# Editing a minibinder against the sigma factor RpoE

The target is RpoE from Macrococcus, an ECF sigma factor, a type of protein that directs bacterial RNA polymerase to particular promoters.

Target sequence, possibly a single domain: MNDFDASIIRKIKHRNEHGIELLLKRYGGLIKSIAKHNLYLYETHIEECINDVLIAIWNNIDSYNPEKSSFKNWIGVITKYHAIDTLRKHSRYTYNQLDSAKNEGIKDKYEMYIDELWQELIEPLSSDDKEIMTRIFIEGYSPDEVAHSMNKNTSNIYNRISRAKEKIRKLKGDSL

The site is mostly helical, with hydrophobic and aromatic surfaces bordered by charged side chains. The binder has 63 residues and lays two helices against it.

Starting binder: MGIKQEFKEKAEKLKEVIKKIREAKEKKTPEGKKEEEKLFKELDDVVIEMMNLIDKVYEIIFN

Modelled complex:
């Protein structure tokens, strides 16, 4: 556990409100990112979810066990849990949003979001590597099929996938 | 296998559940209201499954 996380945890355990300020400075982006991605159709409820996460961390900090998980992972799990809880509290809102969007609108909204997320992730890659990654992971083609269509051997495709993932991890790893 | 096919399957299930909820609301009977409550739980489950597809996009890179 790094010194910064230890300081946040200690302050919250002693009910020092400055611990929440430090938490938000270090992990507010993570909390917001998880909440926004999971509550894409529930934008008016994202602030409620974030507030519930902060309350849950404050009330349950003594239950955090660094031997079981990192503080970052523990915060992420709490945030995911409260995103699901927010969804379940607002089932009628969910229905009204999806019913009013009409049938083609529903499909388009989710498809656009997933596509935008994928394009953002693969953005640093070459055009060929973008095509390889998209065909395999989004479209479900086998590495053999992709190798054949691009006049490459399958070993080359596997090597390019591995290098592409590593490049994305280096450029985006801390922001996720 | 691919994210696109999984999404299409969830999207079709979602449309089916929305239609069933609308039909249950139109019955205006105690049986219709009971079915409506069951279908809202099913709606939540399908939306949670679609949220989990978002996680799968990240898992491709980070797993």
């Amino acid at each position: 556990m790094n010194d910064f996380d230890a300081s946040i945890i200690r302050k919250i355990k002693h009910r020092n409100e400055h611990g929440i300020e430090l938490l938000l400075k270090r992990y507010g982006g993570l909390i917001k990112s998880i909440a926004k991605h999971n509550l894409y159709l529930y934008e008016t409820h994202i602030e409620e979810c974030i507030n519930d996460v902060l309350i849950a961390i404050w009330n349950n900090i003594d239950s955090y066990n660094p031997e079981k998980s990192s503080f970052k992972n523990w915060i992420g799990v709490i945030t995911k849990y409260h995103a699901i809880d927010t969804l379940r509290k607002h089932s009628r809102y969910t229905y009204n949003q999806l019913d009013s969007a009409k049938n083609e609108g529903i499909k388009d909204k989710y498809e656009m979001y997933i596509d935008e997320l994928w394009q953002e992730l693969i953005e640093p890659l070459s055009s060929d590597d973008k095509e390889i990654m998209t065909r395999i992971f989004i479209e479900g083609y086998s590495p053999d099929e992709v190798a054949h269509s691009m006049n490459k051997n399958t070993s080359n495709i596997y090597n390019r996938i591995s290098r592409a993932k590593e490049k994305i991890r280096k450029l985006k790893g801390d922001s996720l | 296998m691919g994210i696109k096919q999984e999404f299409k399957e969830k999207a079709e299930k979602l449309k089916e559940v929305i239609k069933k909820i609308r039909e249950a609301k139109e019955k205006k009977t105690p049986e219709g209201k009971k079915e409506e409550e069951k279908l809202f739980k099913e709606l939540d489950d399908v939306v949670i499954e679609m949220m989990n597809l978002i996680d799968k996009v990240y898992e491709i890179i980070f797993n």

All structures and outcomes here, whether gains, losses or ties, are computed rather than measured. Each variant is built on the current lead and compared with it.

## K to R at position 4, F to Q at position 62

Q: Is predicted binding up, down or flat after these edits?

A: Up, and both are carried forward. In the binder's first helix, R4 keeps lysine's hold on target I138 and adds salt bridges to target E111 and D115. At the end of the second helix, Q62 gives up most of phenylalanine's packing on target R169, G173 and L176. The charge pairing may explain the gain, but neither edit is tested alone.

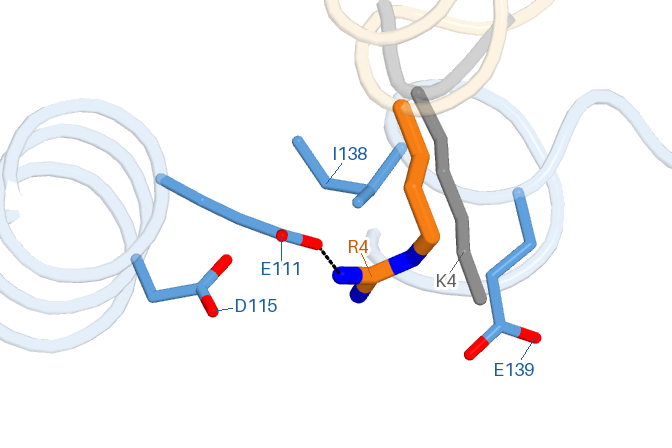
K to R at position 4 beside target E111, D115, I138 and E139, with the old side chain gray, the new one orange and target residues blue. Throughout, dashed lines are the polar contacts of just the one model drawn; the discussion ignores those that don't recur across predictions.

## I to W at position 48, I to V at position 61

Q: Would the binder be expected to bind better or worse with this pair?

A: Worse, apparently. Despite its bulk, W48 packs only on target I84, as isoleucine does. The smaller V61 keeps its contacts with target I168 and R169 and adds L121 and L176. Elsewhere, binder R22 loses its salt bridge to target D99. The cause is unclear.

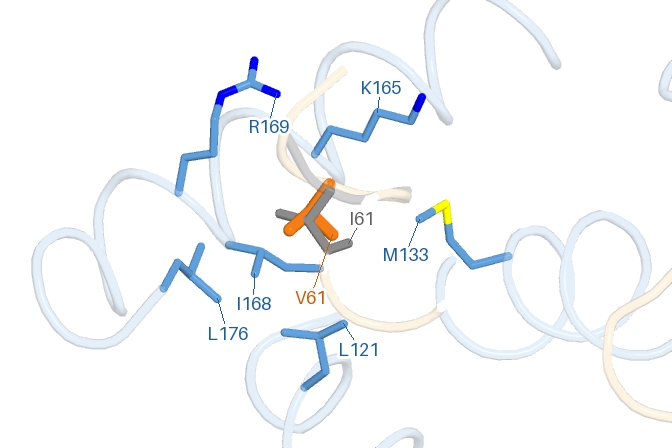
I to V at position 61, among target L121, M133, K165, I168, R169 and L176.

## F to Y at position 40, I to L at position 54

Q: Are these second-helix edits expected to increase affinity?

A: No; a decrease is expected. Binder Y40 gains a hydrogen bond to target N96 but leaves S91, while binder L54 adds target I114 to H37 and Y113. Meanwhile binder I18 comes off target Y95 and L98, so disturbed packing nearby may outweigh the additions.

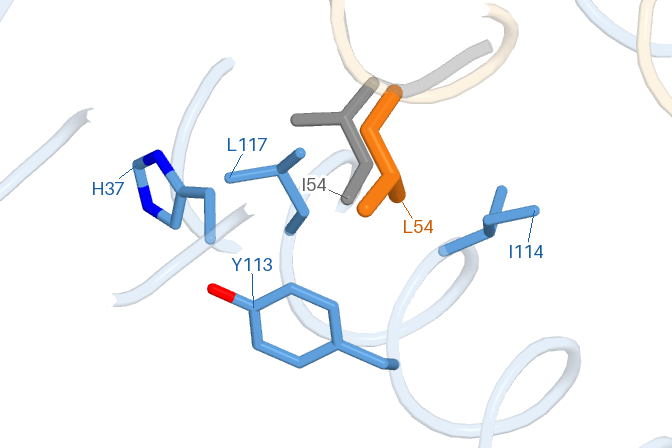
I to L at position 54, with target H37, Y113, I114 and L117.

## G to Y at position 2, K to L at position 15

Q: Can this pair be regarded as beneficial for engaging the target?

A: No, it is predicted to be detrimental. Binder Y2 rests on target G140, which glycine only grazes, and binder L15 meets target N103 as lysine does. Binder I3 loses its backbone hydrogen bond to target I138, perhaps because replacing the flexible glycine shifts this end of the chain.

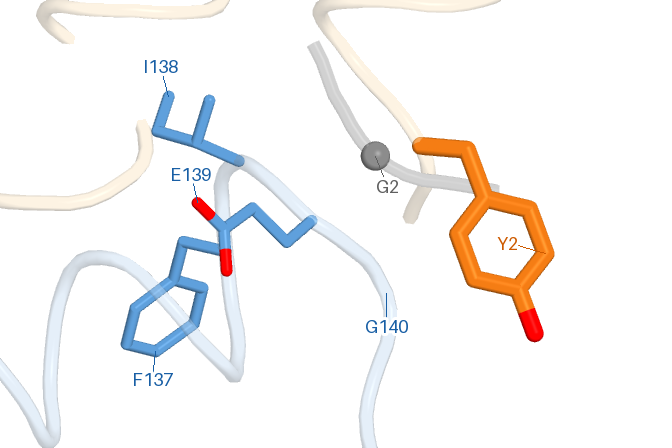
G to Y at position 2, near target F137, I138, E139 and G140.

## K to I at position 25, L to M at position 43

Q: Is this variant predicted to bind less well than the current lead?

A: No, about as well, so the lead stands. Binder I25 lies against target Y95 as lysine does, suggesting that this contact needs no charge. Binder M43 keeps target T94 and Y95 and also reaches S91.

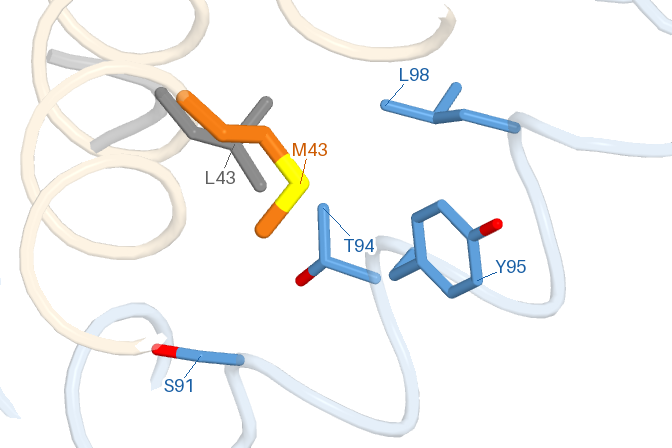
L to M at position 43, with target S91, T94, Y95 and L98.

## I to F at position 3

Q: If you tried this edit, what would you anticipate for binding?

A: A predicted decline. Binder F3 retains the backbone hydrogen bonds to target F137 and I138 and adds packing on I114, but binder F7 loses target K107. The ring may fit less comfortably than an aliphatic chain, though the contacts do not settle it.

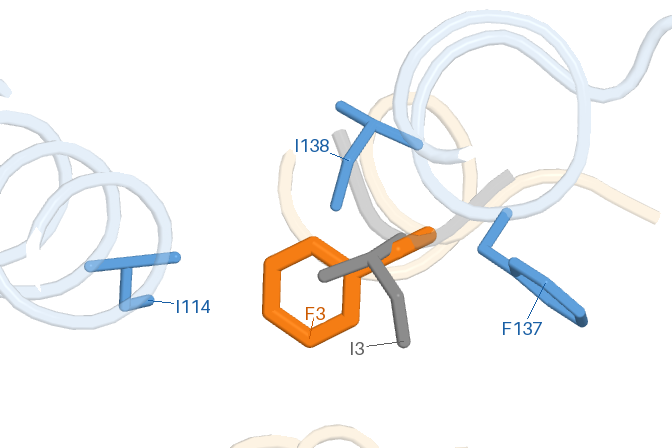
I to F at position 3, with target I114, F137 and I138.

## R to Y at position 4, M to L at position 50

Q: Up, down or flat: where does modelled binding go with these edits?

A: Down. Binder Y4 trades arginine's salt bridges to target E111 and D115 for a hydrogen bond to D115. Binder L50 packs on target Y110 as methionine does. Removing a positive charge from an acidic patch is a plausible cause, though the edits are not separated.

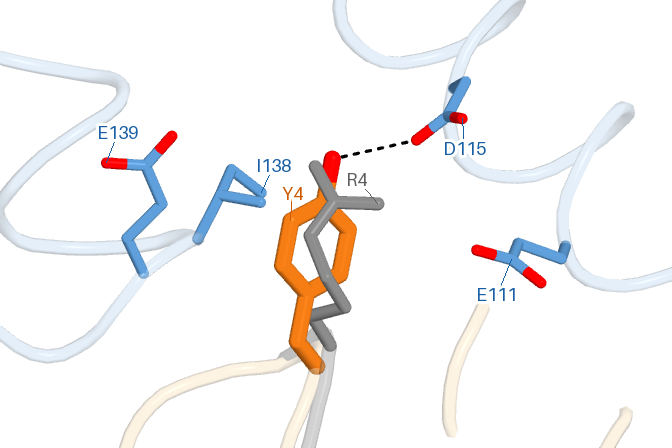
R to Y at position 4, with target E111, D115, I138 and E139.

## L to I at position 43

Q: Would predicted binding be better or worse after this swap?

A: Worse. Binder I43 keeps target Y95 but loses T94, and nearby binder F40 and D44 lose packing on target S91 and R88. Isoleucine branches close to the backbone, which may suit this spot less than leucine or methionine, both of which reach T94.

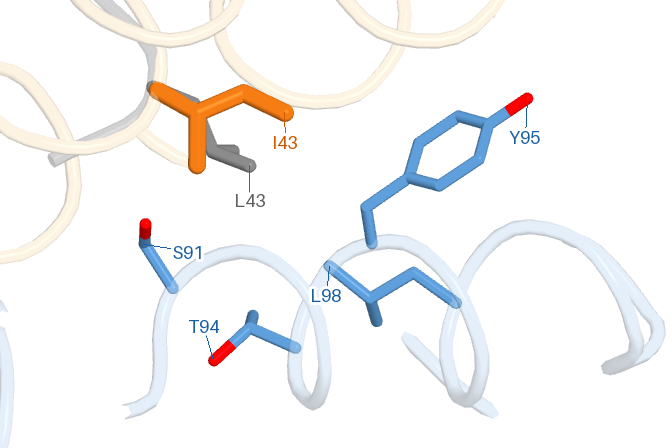
L to I at position 43, beside target S91, T94, Y95 and L98.

## I to L at position 18, R to F at position 22

Q: Should these first-helix edits raise the predicted affinity?

A: No; no change is expected, and they are set aside. Binder L18 stays on target Y95 and exchanges L98 and D99 for N103. Binder F22 cannot form arginine's salt bridge to target D99, but a new one between binder E12 and target K107 may compensate.

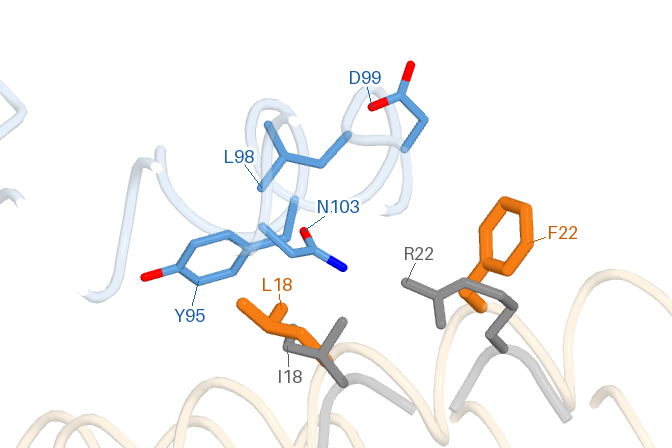
I to L at position 18 and R to F at position 22, with target Y95, L98, D99 and N103.

## V to Q at position 47

Q: Does this edit count as beneficial for engaging the target?

A: Yes, in the prediction, and it joins the lead. In the middle of the second helix, valine packs only on target L87. Glutamine keeps that contact and hydrogen bonds to target Y42, Y95 and Y110. Its longer side chain and amide tip probably satisfy tyrosines that valine cannot. The gain comes even though binder R4 loses its salt bridge to target E111.

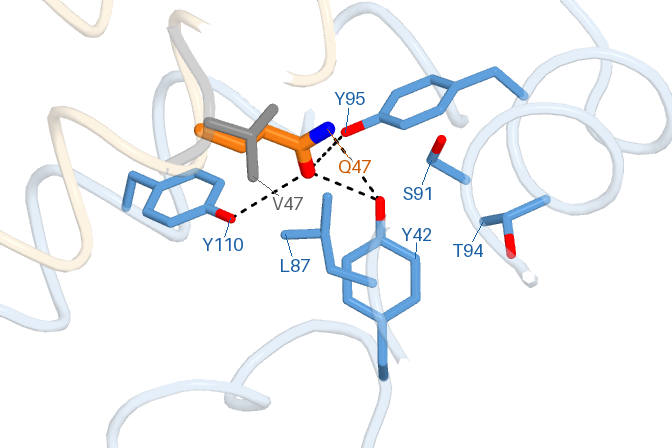
V to Q at position 47, among target Y42, L87, S91, T94, Y95 and Y110.

## I to L at position 3, E to V at position 37

Q: Does this variant bind less well than the current lead in the model?

A: No, about equally, and the lead is unchanged. Binder L3 keeps the backbone hydrogen bonds while its packing moves from target I114 to I138. Binder V37 gives up glutamate's salt bridge to target R92, which suggests that bridge is dispensable.

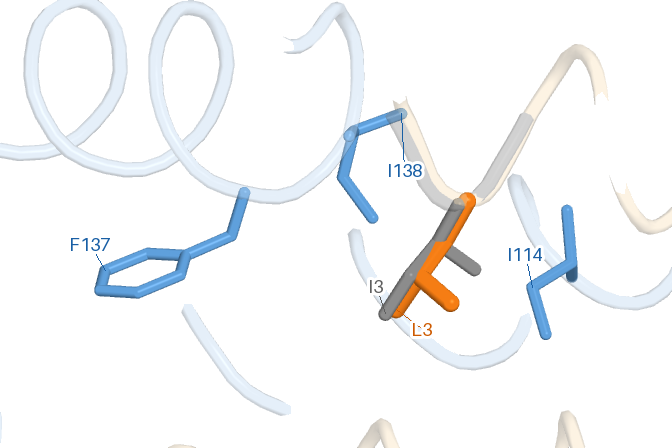
I to L at position 3, with target I114, F137 and I138.

## E to H at position 37, M to W at position 50

Q: What would you anticipate for binding if you tried this pair?

A: Essentially no predicted change, so neither edit stays. Binder H37 also forfeits the salt bridge and only brushes target R92. Binder W50 is much larger than methionine, yet still packs only on target Y110.

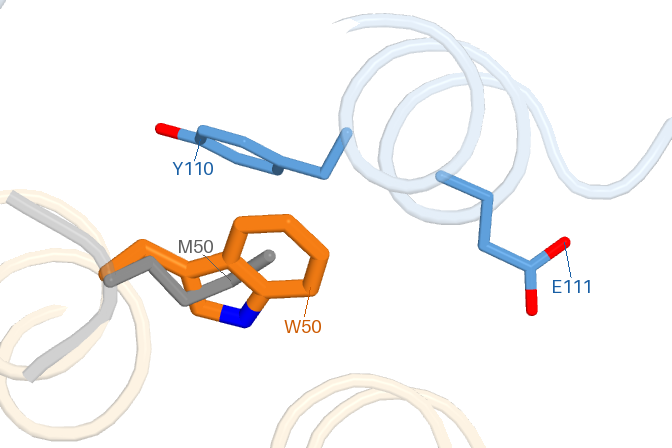
M to W at position 50, beside target Y110 and E111.

## M to Y at position 50

Q: Is computed binding up, down or flat after this edit?

A: Flat, and the lead stands. Binder Y50 extends its packing from target Y110 to Y40 and Y113, and hydrogen bonds to the Y110 backbone. However, binder F7 loses target Y110 and binder I3 loses target I114, so the changes may cancel.

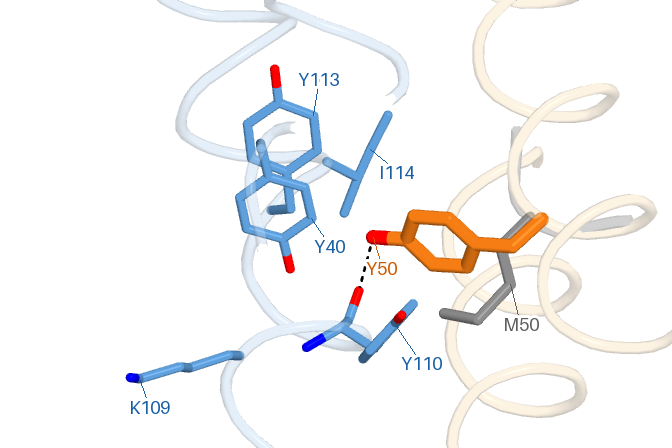
M to Y at position 50, with target Y40, K109, Y110, Y113 and I114.

## Q to R at position 5, I to V at position 18

Q: Would the binder be predicted to bind better or worse with these edits?

A: Neither; it should be similar, and they are dropped. Binder position 5 has no lasting target contact either way. Binder V18 keeps target Y95 and picks up L98 and D99, so this position seems to accept several aliphatic shapes.

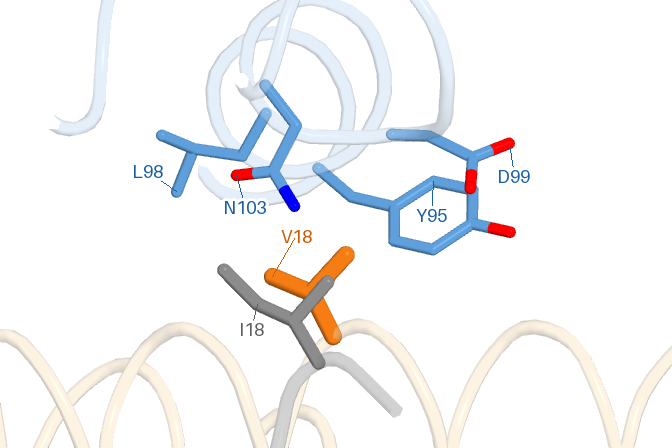
I to V at position 18, with target Y95, L98, D99 and N103.

## K to S at position 8, N to H at position 63

Q: Is this pair expected to increase affinity?

A: No; no change is expected, and the lead remains. Serine removes a glancing contact between binder position 8 and target E111. At the binder's tail, histidine skims target K165 and R169, where asparagine skims only K165. Both positions appear peripheral.

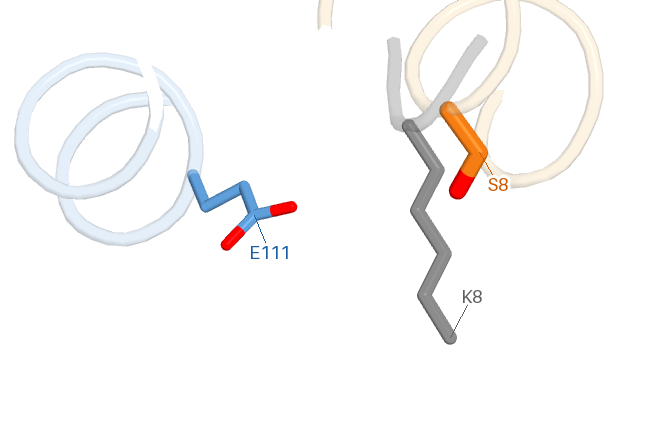
K to S at position 8, near target E111.

## L to Y at position 14, M to I at position 50

Q: Can these edits be regarded as beneficial for engaging the target?

A: Yes, they are predicted to be beneficial, and both are kept. Binder Y14 holds target Y110 as leucine does, and its larger ring also reaches I106. Binder I50 stays on target Y110, while binder F7 leaves it. A snugger fit around that tyrosine is plausible, but the credit cannot be divided.

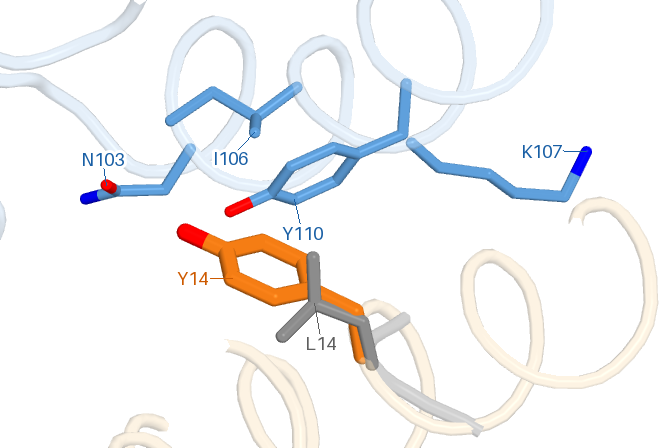
L to Y at position 14, with target N103, I106, K107 and Y110.

## The resulting design

The best design carries R4, Y14, Q47, I50 and Q62. It is predicted to bind far better than the starting binder, with a confidently modelled interface.

Final binder: MGIRQEFKEKAEKYKEVIKKIREAKEKKTPEGKKEEEKLFKELDDVQIEIMNLIDKVYEIIQN

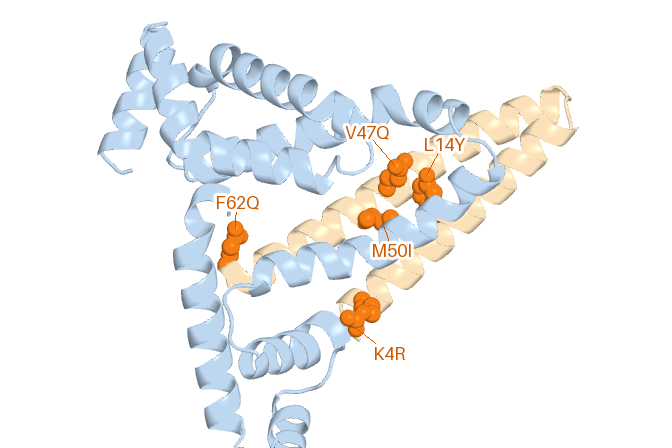
The whole final complex, with the target pale blue, the binder pale orange and side chains that differ from the start as orange spheres.

## What this target wants from a binder

The predictions favor a largely hydrophobic interface with well-placed polar groups. The clearest preference is glutamine at binder position 47, which hydrogen bonds to target Y42 and Y110 in the final model. Paired edits also support arginine at 4, now bridging target D115 and E139, and tyrosine at 14 with isoleucine at 50, both against target Y110.

Unchanged residues supply much of the rest. Binder I3 bonds to the backbone of target F137 and I138, and binder I18, I21 and F40 cover target Y95. Binder M51, I54, V57, Y58, I60 and I61 provide hydrophobic packing along the second helix. Binder D44 hydrogen bonds to target S91, and binder D55 pairs with target K80. Binder positions 5, 8, 25, 37 and 63 appear tolerant.

The predictions argue against phenylalanine at binder position 3 and isoleucine at 43, each unfavorable alone. Tyrosine at 2, 4 or 40 and tryptophan at 48 are suspect, but appear only in unfavorable pairs, so their partner edits may share the blame. Extra bulk or extra contacts do not reliably improve predicted binding.